Fitting a minibinder to a putative tail fiber protein

Our target is the gp53-like C-terminal domain-containing protein of Megamonas funiformis, or possibly one domain of it: MGCSSCITLFFYFLIKTSLGSNLGEVGSNDKGYYWKLPNGLIFQWGYHNSGNYINFPIKFEHKCINVELTPSVTSWAGDERHPFIKEITNSYIRYEDRGVDQHYGLNPVYWSAFGN

Our starting binder has 64 residues: MEEFILELIKFYQKLMRYADNIGSKEYREFTLSYIEKWENSKNPIERKVGRIVRKAFEEELKKQ

The site joins a helical stretch of the target, bearing Ile7, Phe10, Phe11 and Leu14, to strands bearing Trp35, Phe43, Glu68 and Ser112. The binder meets it with its first and third helices. All structures and outcomes here are model predictions, untested by experiment. Each step mutates the best binder so far, and the residues it touches are the target's.

We begin with Gln13Asp, in the first helix, where glutamine rests against the target's Glu68 and hydrogen-bonds to Ser112. Following this mutation, predicted binding falls sharply, with no reliable pose. Aspartate probably cannot reach Ser112, and it brings negative charge toward Glu68.

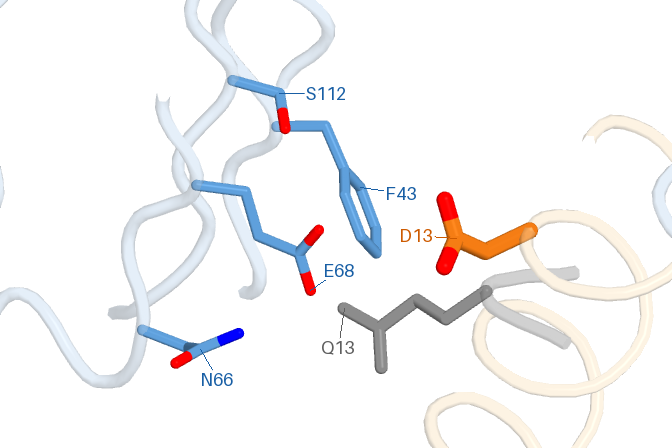
Gln13Asp near the target's Glu68 and Ser112, with the old side chain gray, the new one orange and target residues blue. Here and below, any dashes link polar atoms that lie close in one sampled model; the discussion ignores those that don't recur across predictions.

Next come Asp20Glu, Ile45Lys and Ile52Leu. Loop residue Asp20 hydrogen-bonds to the target's Ser72 and Val73 backbone, while in the third helix Ile45 grazes Ser18 and Leu19, and Ile52 meets Leu14. Grafting these on loosens the modelled grip. The pose is uncertain, and we cannot single out a cause.

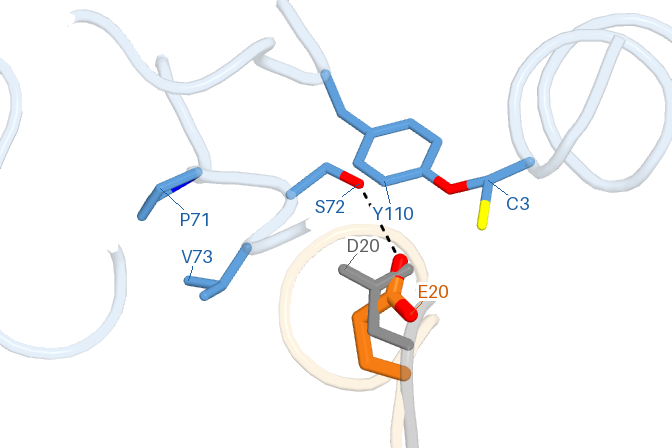
Asp20Glu near the target's Ser72 and Val73.

Now take Ile5Pro, Gln13Glu and Ala19Asn, all in the first helix. Ile5 lies on the target's Trp35 and Leu37, Gln13 bonds to Ser112, and Ala19 touches Tyr110. The trio is expected to weaken binding greatly, and no dependable pose emerges. Proline may disrupt the helix, and glutamate may repel Glu68.

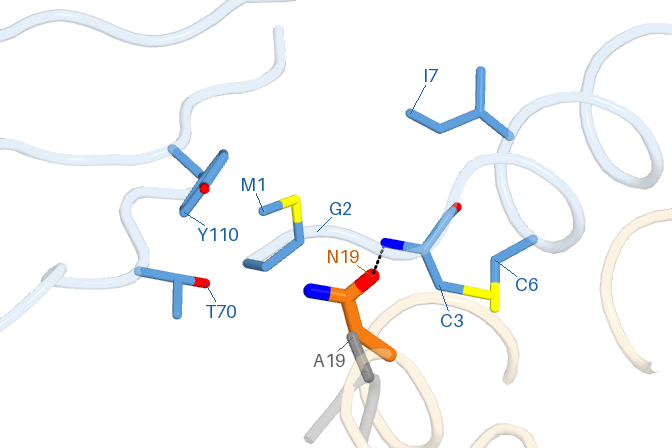
Ala19Asn near the target's Ile7 and Tyr110.

Ala19Leu changes that neighbor of the target's Tyr110 alone. Given leucine, the model expects diminished binding. It keeps Tyr110 and adds Ile7, but the binder's Tyr12 loses Ile7, and its Met16 loses Glu68 and Trp111. The extra bulk seems to displace its neighbors.

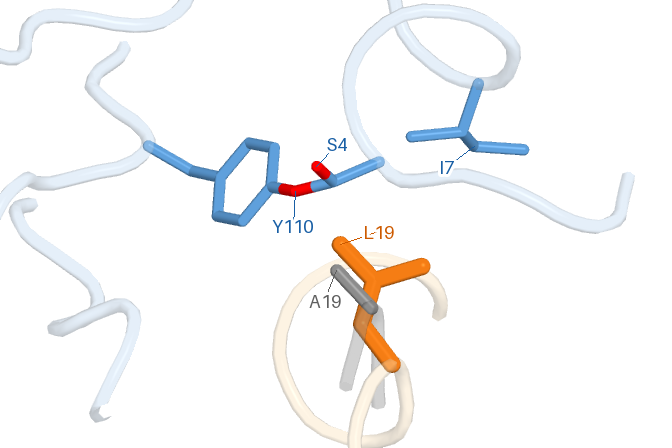
Ala19Leu beside the target's Ile7 and Tyr110.

One turn back, Met16Thr replaces a methionine spread across the target's Glu68, Tyr110, Trp111 and Ser112. Once threonine is introduced, the design becomes a tighter predicted binder. It keeps Tyr110 and hydrogen-bonds to Thr70, so a compact side chain with a hydroxyl may suit this partly polar spot. We carry it forward.

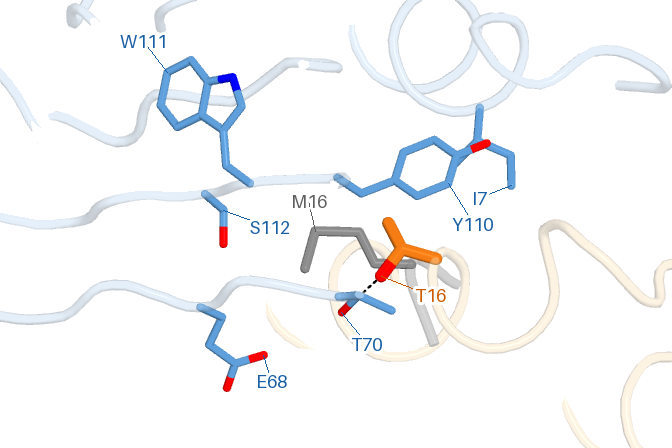
Met16Thr among the target's Glu68, Thr70 and Tyr110.

Gln13Lys puts a positive charge where glutamine meets the target's Glu68 and Ser112. Following it, computed binding drops steeply, and the binder cannot be placed with confidence. With both charges faring badly, the position probably needs the reach and hydrogen bonding of a neutral amide.

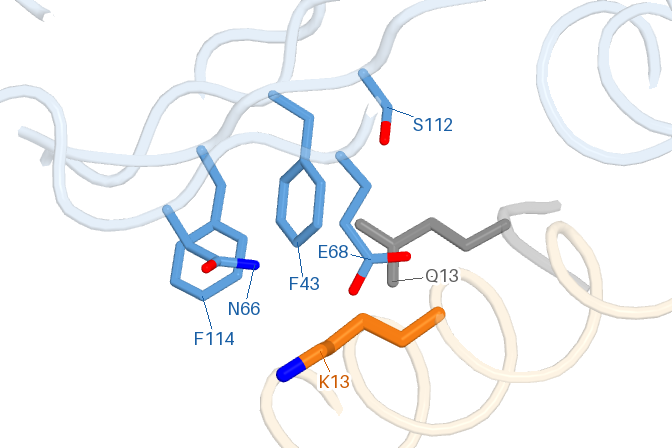
Gln13Lys near the target's Glu68 and Ser112.

Our next step combines Arg17Lys, Asp20Tyr, Val53Ser and Ala56Phe. Arg17 now only brushes the target's Glu68 and Thr70, and Asp20 bonds to the Val73 backbone. In the third helix, Val53 touches Leu14 and Ala56 touches Phe10. Grafting these on improves the predicted grip, and all four stay.

Lys17 forms a salt bridge with Glu68 and a hydrogen bond to Thr70, while Tyr20 and Ser53 make only glancing contact. Phe56 lies against the target's Phe10, as the binder's Phe11 and Leu15 now do too. Charge pairing and aromatic packing could both help, though this step cannot separate them.

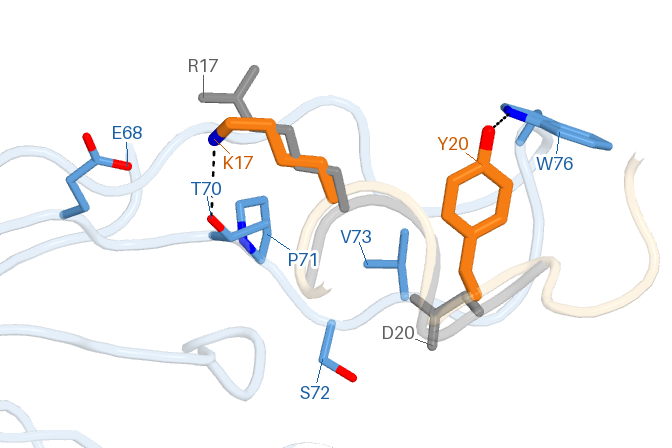
Asp20Tyr and Arg17Lys near the target's Glu68, Thr70 and Val73.

Phe30Met sits in the second helix, where phenylalanine has no lasting contact with the target. It is expected to weaken binding severely, leaving no trustworthy pose. Contacts do not explain this, but perhaps the ring supports the binder's own fold.

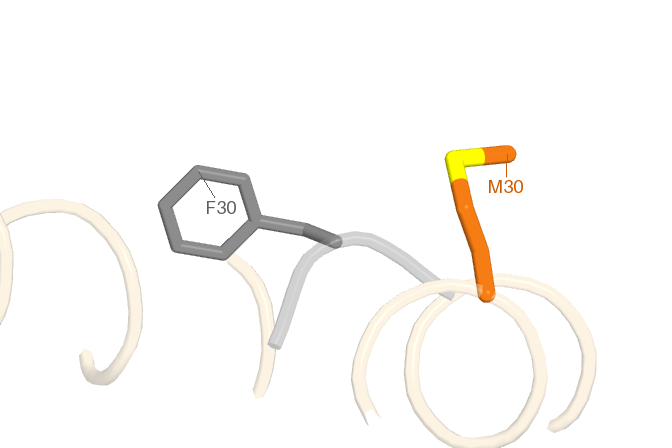
Phe30Met laid onto the earlier design's pose, with no target residue close enough to draw.

Consider Glu2Leu, Tyr12Val and Phe56His. Glu2 skims the target's Asn39, Phe56 meets Phe10, and Tyr12 nestles among Ile7, Thr8, Phe11, Phe43 and Trp45. Given these, the model expects much poorer binding and finds no convincing pose. Valine likely underfills that aromatic pocket, although the more polar histidine may also cost something.

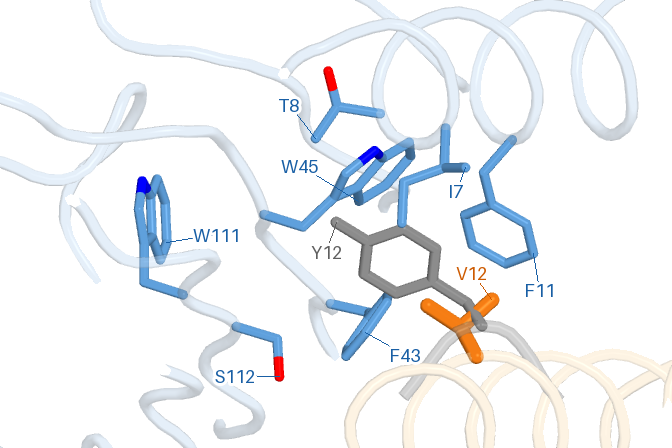
Tyr12Val laid onto the earlier design's pose, among the target's Phe11, Phe43 and Trp45.

Then we have Thr16Lys, Tyr20Lys and Ser53Val. Thr16 touches the target's Ile7 and Tyr110 and bonds to Thr70. Tyr20 grazes Val73, and Ser53 grazes Phe10 and Leu14. Once these are introduced, the design is a far weaker predicted binder.

Lys16 keeps threonine's contacts and adds a salt bridge to Glu68, Val53 settles against Phe10 and Leu14, and Lys20 makes little contact. But the binder's Gln13 loses its bond to Ser112, and its Phe11 and Leu15 leave Phe10. Those losses may outweigh the gains.

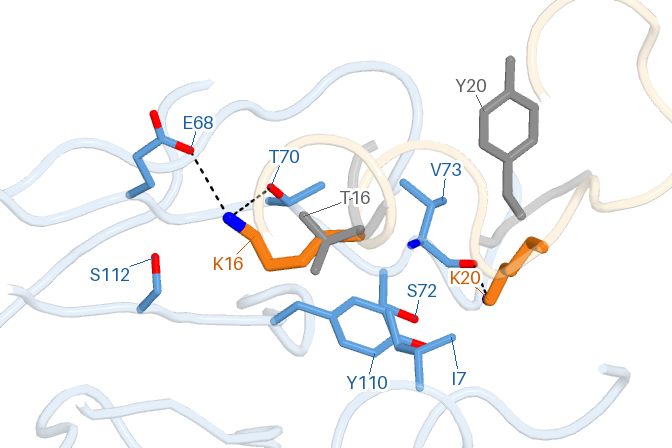
Thr16Lys and Tyr20Lys near the target's Glu68, Thr70 and Ser72.

Glu46Val changes a third-helix residue with no regular target contact. Following it, predicted binding is reduced. Valine makes no steady contact either, and the binder's Ile52 gains the target's Ser18, which hardly explains the decline. Valine's lower preference for helices might.

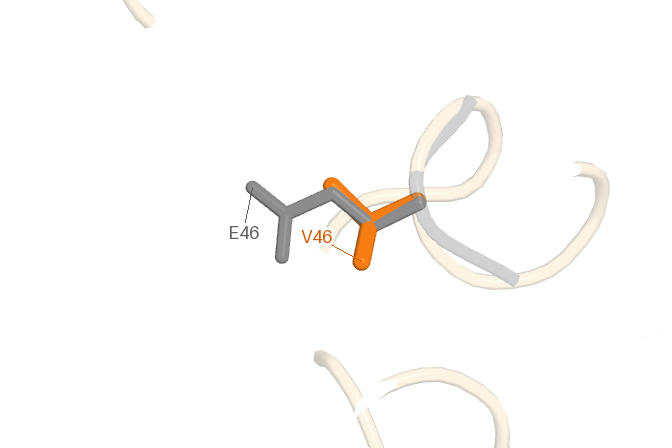
Glu46Val, with no target residue near enough to draw.

In the same helix, Val49Ala trims a side chain resting on the target's Leu14. Grafting it on greatly loosens the modelled grip, and the pose becomes unreliable. Alanine presumably leaves a gap in this hydrophobic contact.

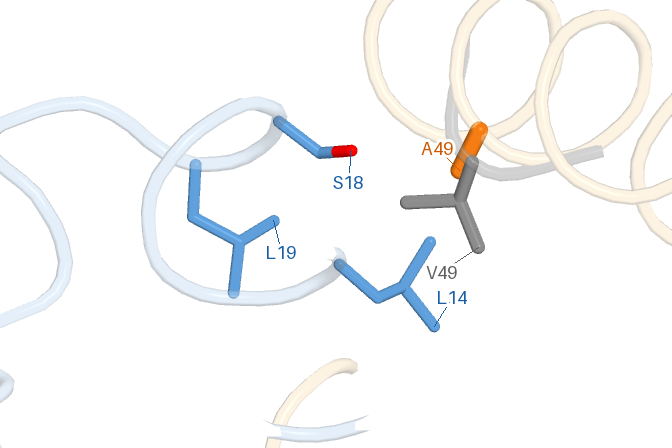
Val49Ala laid onto the earlier design's pose, near the target's Leu14.

Tyr12Trp enlarges the ring sitting among the target's Phe11, Phe43 and Trp45. It is expected to weaken binding markedly. Tryptophan bonds to the Ile7 backbone and reaches Tyr110 and Trp111, but gives up Phe43, and the binder's Lys17 loses its salt bridge to Glu68. The pocket appears sized for tyrosine.

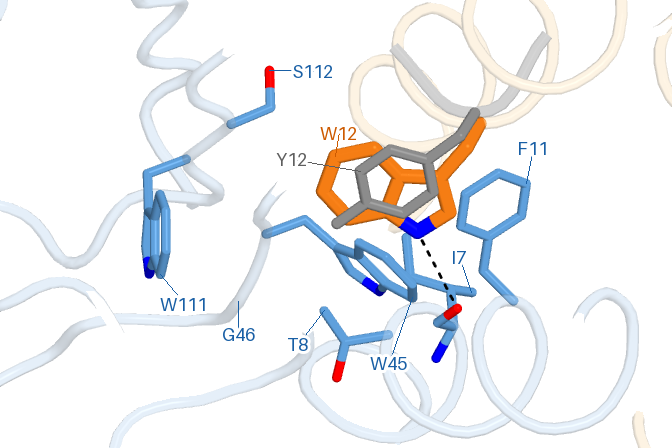
Tyr12Trp among the target's Ile7, Phe11 and Trp45.

Now we combine Thr16Met, Tyr20Val, Val49Ile and Glu60Phe. Thr16 contacts the target's Ile7, Thr70 and Tyr110, Tyr20 brushes Val73, Val49 meets Leu14, and Glu60 has no stable partner. Given these, the model expects greatly diminished binding, without a credible pose. Restoring methionine undoes an earlier gain, but the others may contribute.

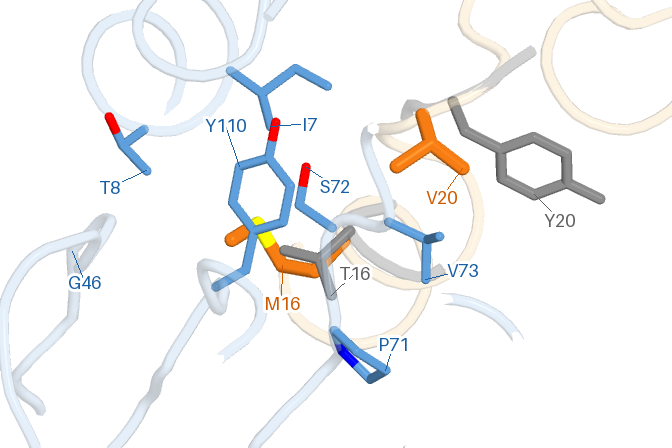
Thr16Met and Tyr20Val near the target's Ile7, Val73 and Tyr110.

Take Ile5Tyr, Ile22Lys and Leu32Glu. Ile5 lies on the target's Trp35 and Leu37, while Ile22, in a loop, and Leu32, in the second helix, have no consistent contacts. Once these are introduced, the design becomes a tighter predicted binder, and we keep all three.

Tyr5 retains both partners, adds Leu19, Leu23 and Pro38, and hydrogen-bonds to the Asn22 backbone. The binder's Leu8 and Ile9 gain hydrophobic contacts, though its Thr16 lets go of Thr70. Lys22 only skims the target and Glu32 stays clear. Tyrosine filling a broad hydrophobic patch is a plausible explanation, but it is not tested alone.

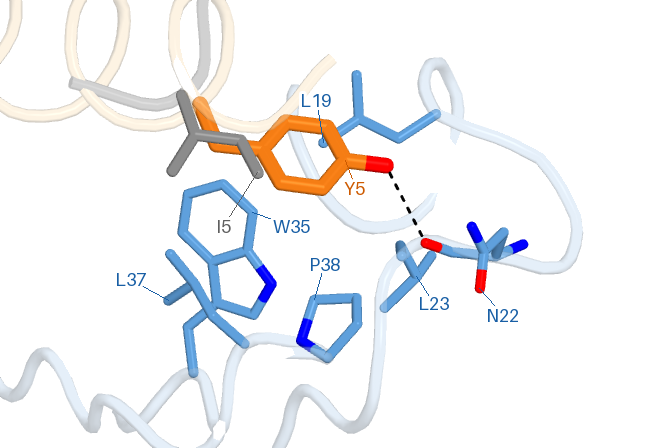
Ile5Tyr among the target's Asn22, Leu23, Trp35 and Leu37.

Next are Leu8Ile, Tyr12Glu and Lys48Tyr. Leu8 touches the target's Phe11 and Leu19, Tyr12 fills the aromatic pocket, and Lys48 rests on Ser18 and bonds to the Thr17 backbone. Following these mutations, computed binding is far lower, with no secure pose. Burying a charge in tyrosine's pocket is a likely cost, though not the only possible one.

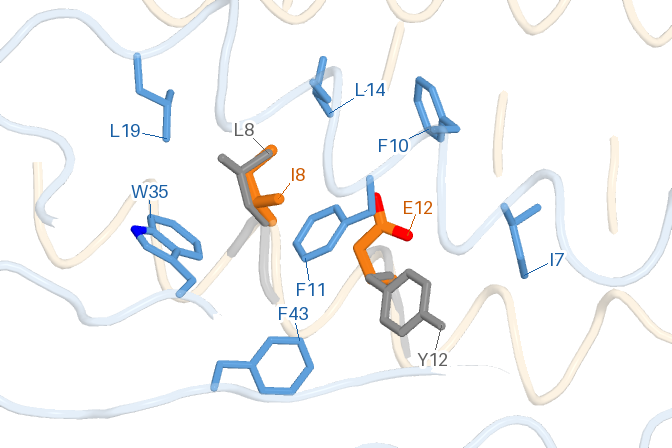
Tyr12Glu and Leu8Ile laid onto the earlier design's pose, near the target's Phe11, Leu19 and Phe43.

Phe56Ala removes a ring that now covers the target's Cys6, Ile7 and Phe10. Grafting it on drastically loosens the predicted grip, and no clear pose remains. This isolates one of our earlier mutations, and suggests that the design now depends on the ring's hydrophobic packing.

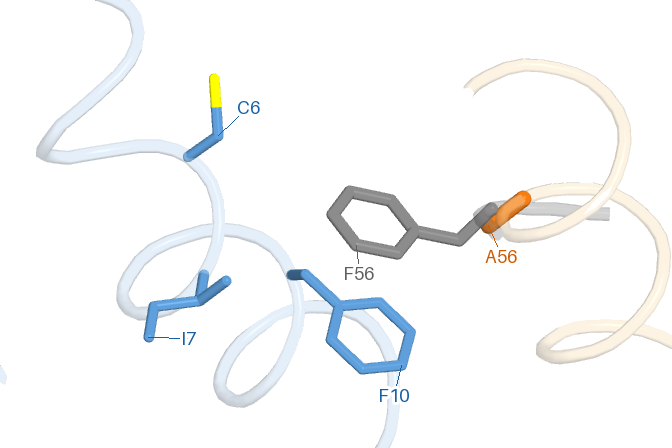
Phe56Ala laid onto the earlier design's pose, beside the target's Cys6, Ile7 and Phe10.

The best design overall carries Ile5Tyr, Met16Thr, Arg17Lys, Asp20Tyr, Ile22Lys, Leu32Glu, Val53Ser and Ala56Phe. It is predicted to bind far better than the start, with a confidently modelled interface: MEEFYLELIKFYQKLTKYAYNKGSKEYREFTESYIEKWENSKNPIERKVGRISRKFFEEELKKQ

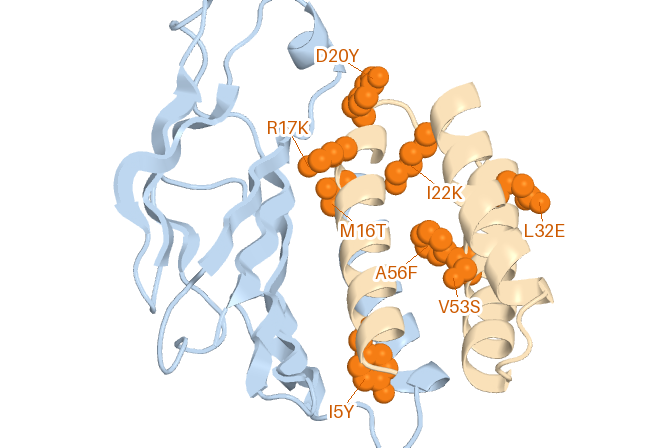
The final complex, with the target pale blue, the binder pale orange and side chains that differ from the start as orange spheres.

So what does this target want? The predictions favor well-fitted hydrophobic side chains on the binder: Tyr12 in the pocket of the target's Phe11, Phe43 and Trp45, Phe56 over its Phe10, Val49 against its Leu14, and probably Tyr5 across its Trp35 and Leu37. Along the polar edge they favor neutral Gln13 bonding to the target's Ser112, compact Thr16 and Ala19 beside its Tyr110, and probably Lys17 paired with its Glu68.

They argue against charge at binder position 13, resizing Tyr12, adding bulk at 19 and shrinking 49 or 56. They also favor keeping the binder's Phe30 and Glu46, which seem to matter without steady target contact, and avoiding new contacts that displace established ones.